A lone tyrosine sits among the leucines, isoleucines and phenylalanines of a mostly helical site on the target, part of a type I restriction-modification system methyltransferase subunit from Pasteurellaceae. All structures and changes in binding described here are computed, and none is measured.

Target sequence: MTAQQDSSASLSQQQAFLKELDARLWTAAEPLRNQLSASDYKHIVLGLIFLKYISDSFTAHRKKLLT

The starting design is an 86-residue minibinder: NKALKKFWKALLKDQGKLINHFSEEEDDEETKILVKELRNQSEVDLKVWKALKKDDKDKASELLEFAAKIIEKQFKTIDKIIEKEE

This is the structural model for those sequences.
Amino acid sequence: MTAQQDSSASLSQQQAFLKELDARLWTAAEPLRNQLSASDYKHIVLGLIFLKYISDSFTAHRKKLLT
Amino acid sequence: NKALKKFWKALLKDQGKLINHFSEEEDDEETKILVKELRNQSEVDLKVWKALKKDDKDKASELLEFAAKIIEKQFKTIDKIIEKEE
Repeated sequence: MTAQQDSSASLSQQQAFLKELDARLWTAAEPLRNQLSASDYKHIVLGLIFLKYISDSFTAHRKKLLT
Repeated sequence: NKALKKFWKALLKDQGKLINHFSEEEDDEETKILVKELRNQSEVDLKVWKALKKDDKDKASELLEFAAKIIEKQFKTIDKIIEKEE
């Protein structure tokens, strides 16, 4: 039996937060798609994903610092 | 254009907030690395923004490609830190 500690539930909360932030960033980035090549736009999207990844890392680290 | 300006302002502002928060608490190796990587990205993103404002699309494209290569290395560095979770 593969009973996991609800890592999926915590991941679901994180995914919901990412979806909301993603929607705002994607909306703001939409006009850039028309001003940049597909390749350049893809690089901007990569940068947004990286920033989100770092933000999540900061959140986990900050929780640790509160101890 | 307004949308482009708004997007870039928000991006740089978020990077600055993260840098400030973690610079005040530099006890961890993770924090020092994250701050360093954010500073590097912010410098390159500023150059891209300046090129876009001058309508120099060829220069902006070169800078974006360069930034993407840096980010790929940064993902590997951050993945190692996250994997440890110690």

This design is the first incumbent, the best so far, on which new replacements are made and against which they are judged. It cannot be placed on the target with confidence.

The first design combines L4I in the binder's first helix, E30N in its second, and S61G and E72L in its third, and is expected to hurt binding. Neither it nor the incumbent has a reliable pose, so contacts offer no explanation. The set is dropped.

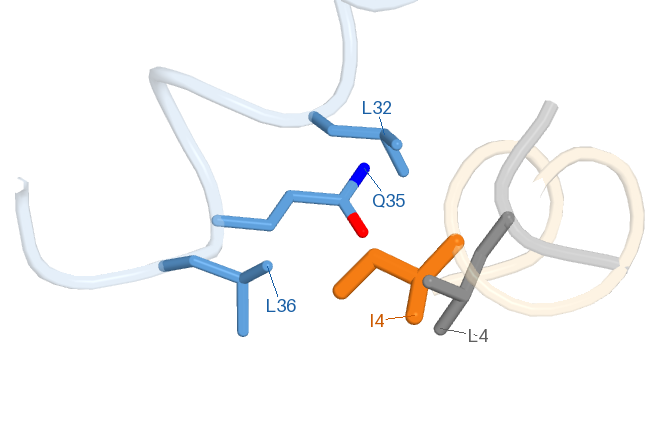
L4I near target L32, Q35 and L36, with the old binder laid onto the new pose, the old side chain gray, the new one orange and target residues blue. The close-ups each come from a single predicted structure, whose polar contacts are dashed; some don't hold up in repeat predictions, and the text doesn't count them.

S61H alone is predicted to be tolerated, with no real gain. It puts an imidazole in place of a small hydroxyl side chain, but the binding mode remains uncertain, and serine stays.

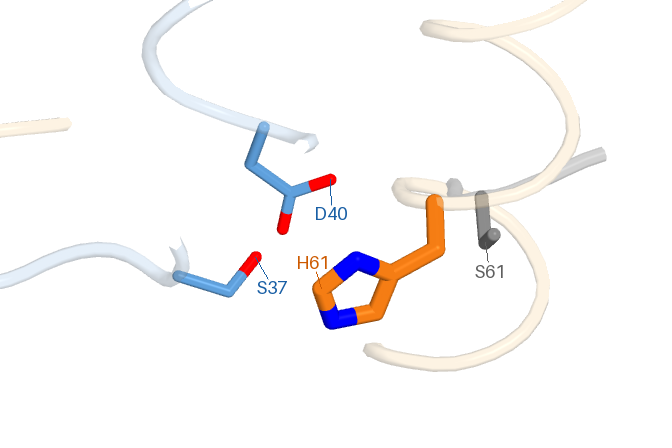
S61H near target S37 and D40, with the old binder laid onto the new pose.

I78T, in the third helix, leaves predicted affinity about level. The threonine does rest against target Y53 and I54, where the isoleucine could not be located reliably, but it is not kept.

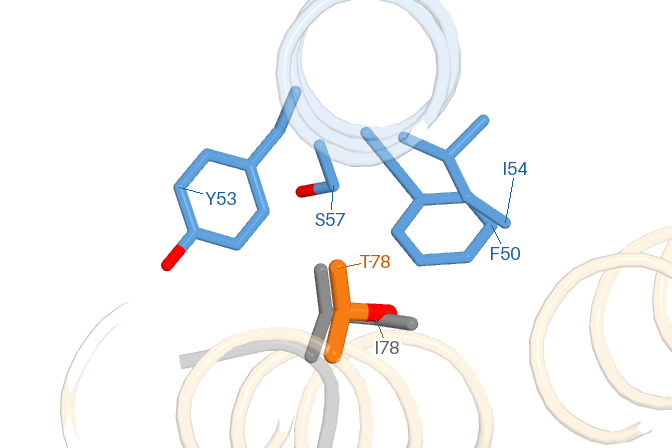
I78T with target F50, Y53, I54 and S57, the old binder overlaid on the new pose.

With H21L, L38A and Q74R, one in each helix, predicted affinity is lower. No dependable pose exists before or after to suggest why, and the starting design remains the incumbent.

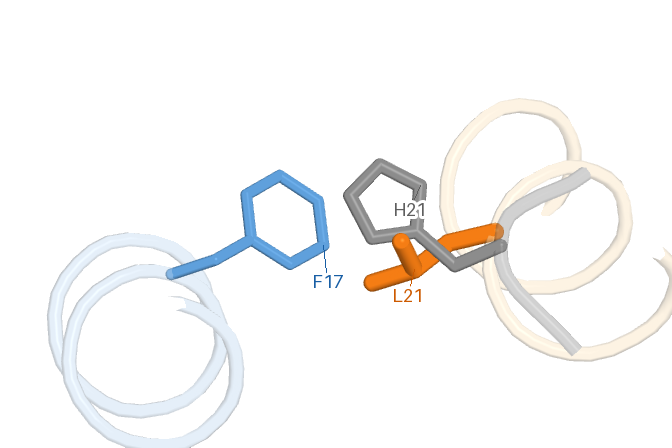
H21L beside target F17, the old binder overlaid on the new pose.

D27V and T31G together are expected to help. The binder now takes a defined position, with V27, in the loop after the first helix, lying against target L65 and G31, in the second helix, grazing target F58 and H61. Valine plausibly suits a leucine neighbor better than a carboxylate does, and glycine may leave room for the rings, though the two effects cannot be separated. This design becomes the incumbent.

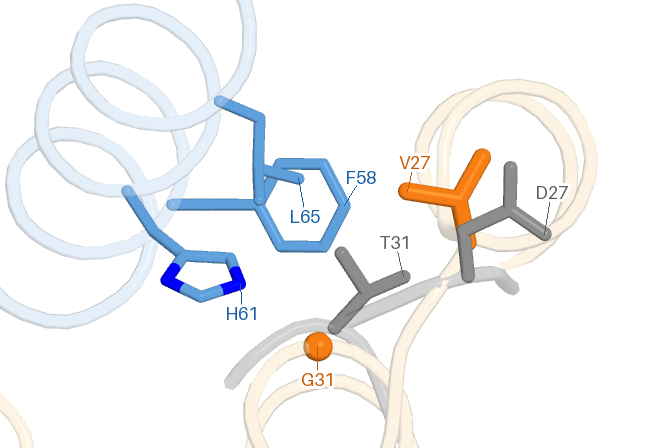
T31G and D27V with target F58, H61 and L65, the old binder overlaid on the new pose.

K54A, in the second helix, is predicted to be harmless. Neither side chain makes lasting contact with the target. Elsewhere, binder E25 leaves target F58 and binder E85 loses its hydrogen bond to target H61, at no evident cost. Lysine is retained.

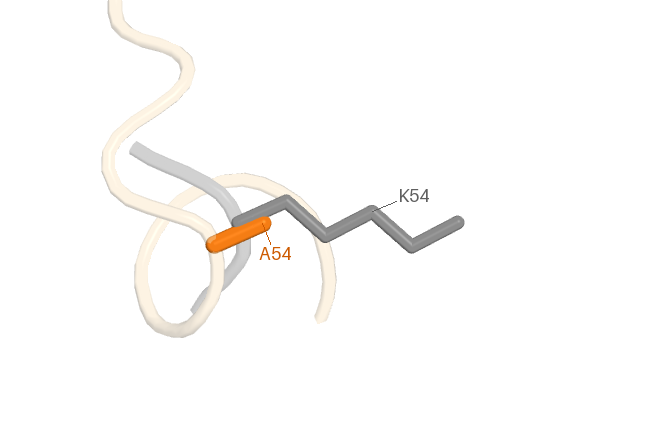
K54A, with no target residue close enough to be drawn.

The pair L4D and E85A is predicted to be severely damaging. In the incumbent, L4 lies on target L32 and L36, while E85, near the binder's other end, packs against target H61 and K64 and hydrogen-bonds to the histidine. The variant has no trustworthy pose. A charge facing two leucines is a likely cause, but the shortened residue 85 may contribute. Both replacements are discarded.

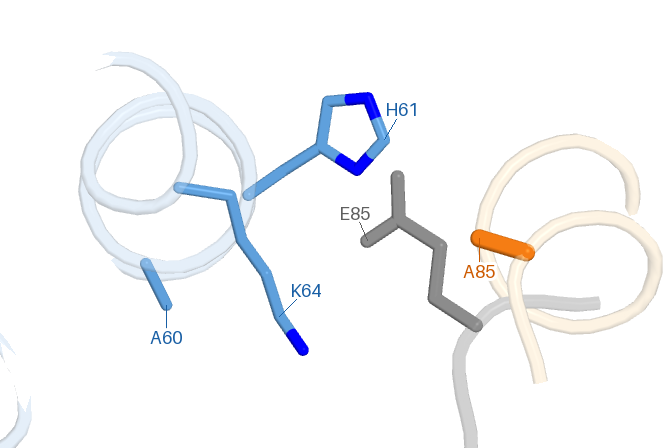
E85A with target A60, H61 and K64.

L4F, H21Q, L38F and I78L give much lower predicted affinity and are set aside. All four alter contact residues: L4 meets target L32 and L36, H21 hydrogen-bonds to target Q14, L38 touches target I54, and I78 sits on target F50, Y53 and I54. The pose becomes uncertain, perhaps because the added rings crowd the interface, although no single replacement can be blamed.

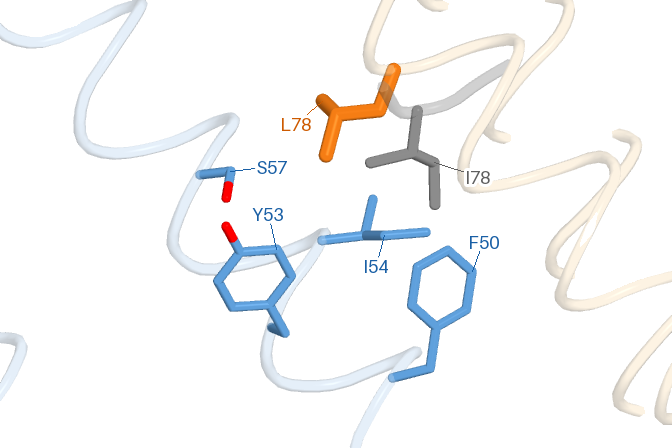
I78L with target F50, Y53, I54 and S57.

L38Y on its own is expected to hurt badly. The leucine packs against target I54 from the second helix, and with tyrosine the binder can no longer be placed reliably. This spot probably lacks room for a large ring with a polar tip. Leucine stays, as it did after the unfavorable sets containing alanine and phenylalanine here.

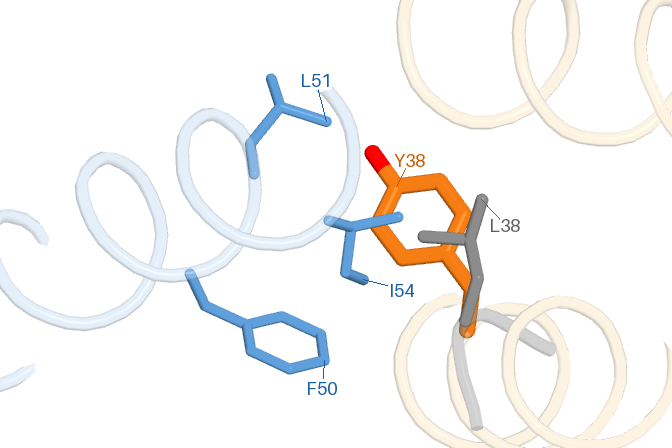
L38Y with target F50, L51 and I54.

I78V is predicted to be advantageous and is adopted. Valine, shorter by a carbon, keeps the contacts with target F50, Y53 and I54. Binder Q41 gains a hydrogen bond to the backbone of target G47, while binder E30, L34 and I82 lose contact with target H61, S57 and Y53, respectively. The smaller side chain may let the helices settle differently. Threonine, similar in shape but polar, brought no gain in the starting design.

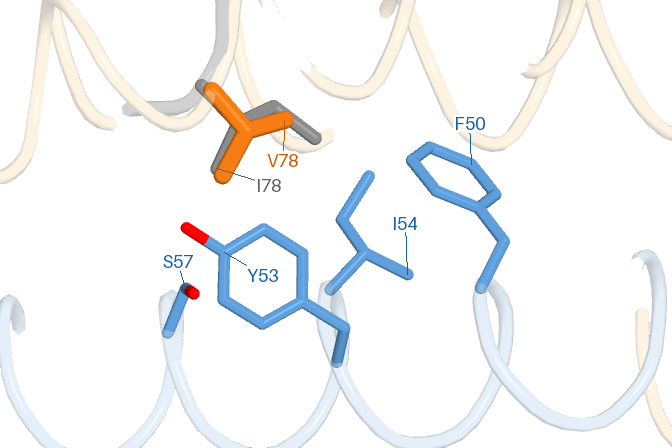
I78V with target F50, Y53, I54 and S57.

Together, A3F and E26Y are predicted to be very harmful. In the incumbent, A3 in the first helix only brushes target L32 and Q35, and the loop backbone at E26 hydrogen-bonds to target R62. With both aromatics present, no pose is dependable. Either ring might be too bulky, and neither is kept.

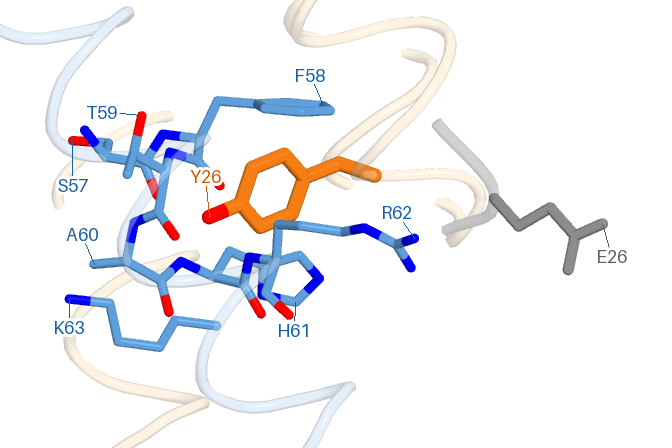
E26Y with target residues S57 through K63, the variant laid onto the earlier design's pose.

For E26L with E85I, predicted affinity is lower. L26 packs on target F58, H61 and R62 but gives up the backbone hydrogen bond to R62. I85 retains packing on target H61 and K64 and a backbone bond to K64, yet cannot hydrogen-bond to H61 as glutamate does. Binder I82 regains target Y53, while binder H21 loses target F17 and binder V27 loses target F58 and L65. The added hydrophobic surface apparently does not repay these losses, and the incumbent stands.

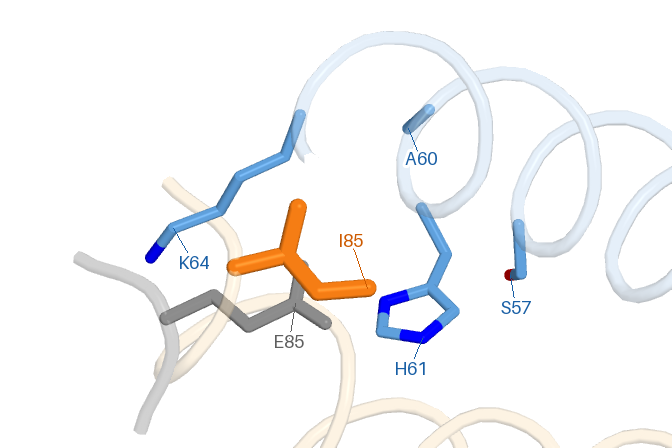
E85I with target S57, A60, H61 and K64.

The combination of W8Y, D14S and E72K is predicted to be helpful. In the first helix, Y8 packs on target I44 as tryptophan did, and S14 keeps target L25 but forgoes the aspartate's contact with target L21 and salt bridge to target R24. In the third helix, K72 reaches target L46, where glutamate had no stable contact. Binder F7 loses target L25, and binder E85 loses target H61. Taking a charge away from the leucines, or adding lysine's long aliphatic stem, could account for the gain. All three are carried forward.

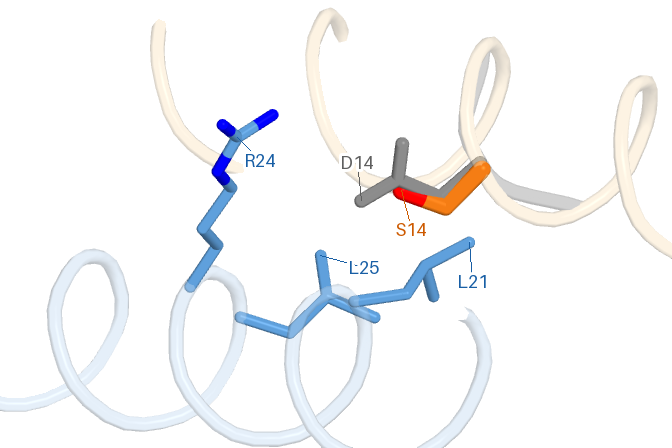
D14S with target L21, R24 and L25.

E25Q, in the loop, gives higher predicted affinity and joins the incumbent. Glutamine preserves the packing on target F58 and R62, exchanges the salt bridge with R62 for a hydrogen bond, and drops a hydrogen bond to target Q14. The contacts alone do not explain the gain, though a neutral amide may be cheaper to bury beside phenylalanine.

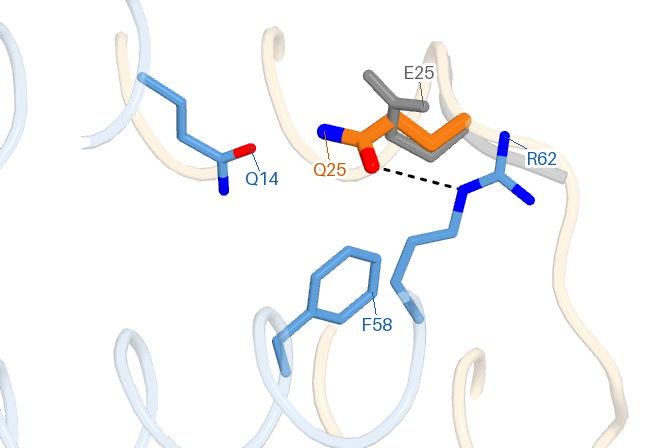
E25Q with target Q14, F58 and R62.

S61K and E86N are expected to help, and both are kept. Where serine hydrogen-bonded to target D40, lysine forms a salt bridge, while binder L64 loses target I44. The terminal residue 86 has no persistent contact in either form. The new charge pair is the likelier cause, but it is not tested alone.

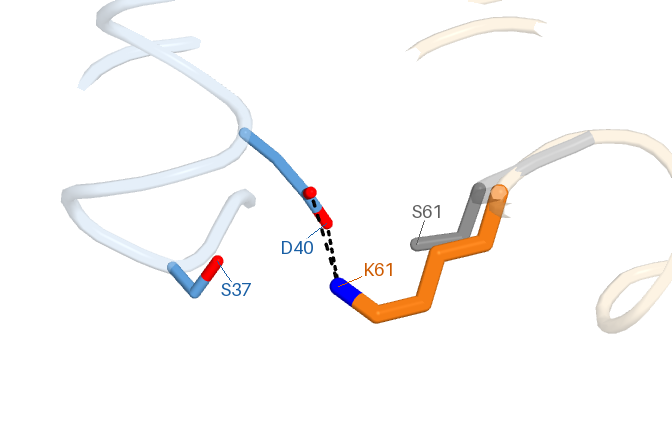
S61K with target S37 and D40.

A10V, K17E, L34M and I71T are jointly predicted to be advantageous and are adopted. In the first helix, A10 only skimmed target L25, whereas V10 packs on target R24 and A28. K17 was marginally in touch with target F17 and L21, whereas E17 lies against F17 and forms a salt bridge with R24. M34 extends the leucine's contacts with target S57 and F58 to I54 and H61, and T71 keeps those of isoleucine with target L46 and F50. Binder S14 also gains target L21 and a hydrogen bond to R24, and binder L64 recovers target I44. Fuller packing and better charge matching probably share the credit.

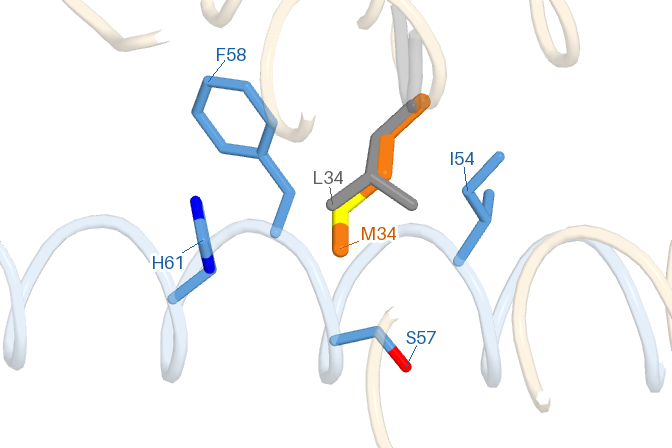
L34M with target I54, S57, F58 and H61.

This design is the best overall, with a confidently modelled interface and far higher predicted affinity than the start: NKALKKFYKVLLKSQGELINHFSEQEVDEEGKIMVKELRNQSEVDLKVWKALKKDDKDKAKELLEFAAKITKKQFKTVDKIIEKEN

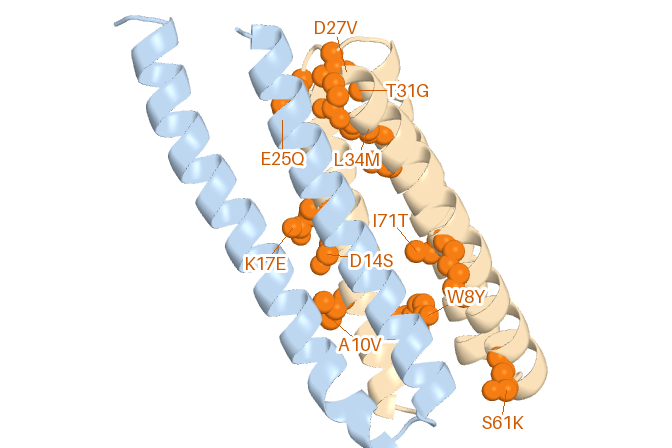
The whole final complex, with the target pale blue, the binder pale orange and side chains that differ from the start as orange spheres.

The predictions favor a binder that covers this target's hydrophobic surface with closely sized side chains. Binder F75 and a small, branched V78 sit on the patch around target F50 and Y53, with leucine at 38 and flexible methionine at 34 against target I54. Binder F22, V27 and V35 gather around target F58, while L4, F7, L11 and L18 cover the nonpolar stretch from target L21 to L36. Around these patches, the favored design places an acid at 17 for target R24, a base at 61 for target D40, a neutral amide at 25 beside target F58 and R62, and hydrogen-bonding partners at 79 and 85 for target Y53 and H61.

The clearest thing to avoid is tyrosine at binder position 38. Less certainly, since they appear only in combinations, the predictions disfavor aspartate at 4, aromatics at 3, 4, 26 and 38, and hydrophobic replacements for the glutamates at 26 and 85.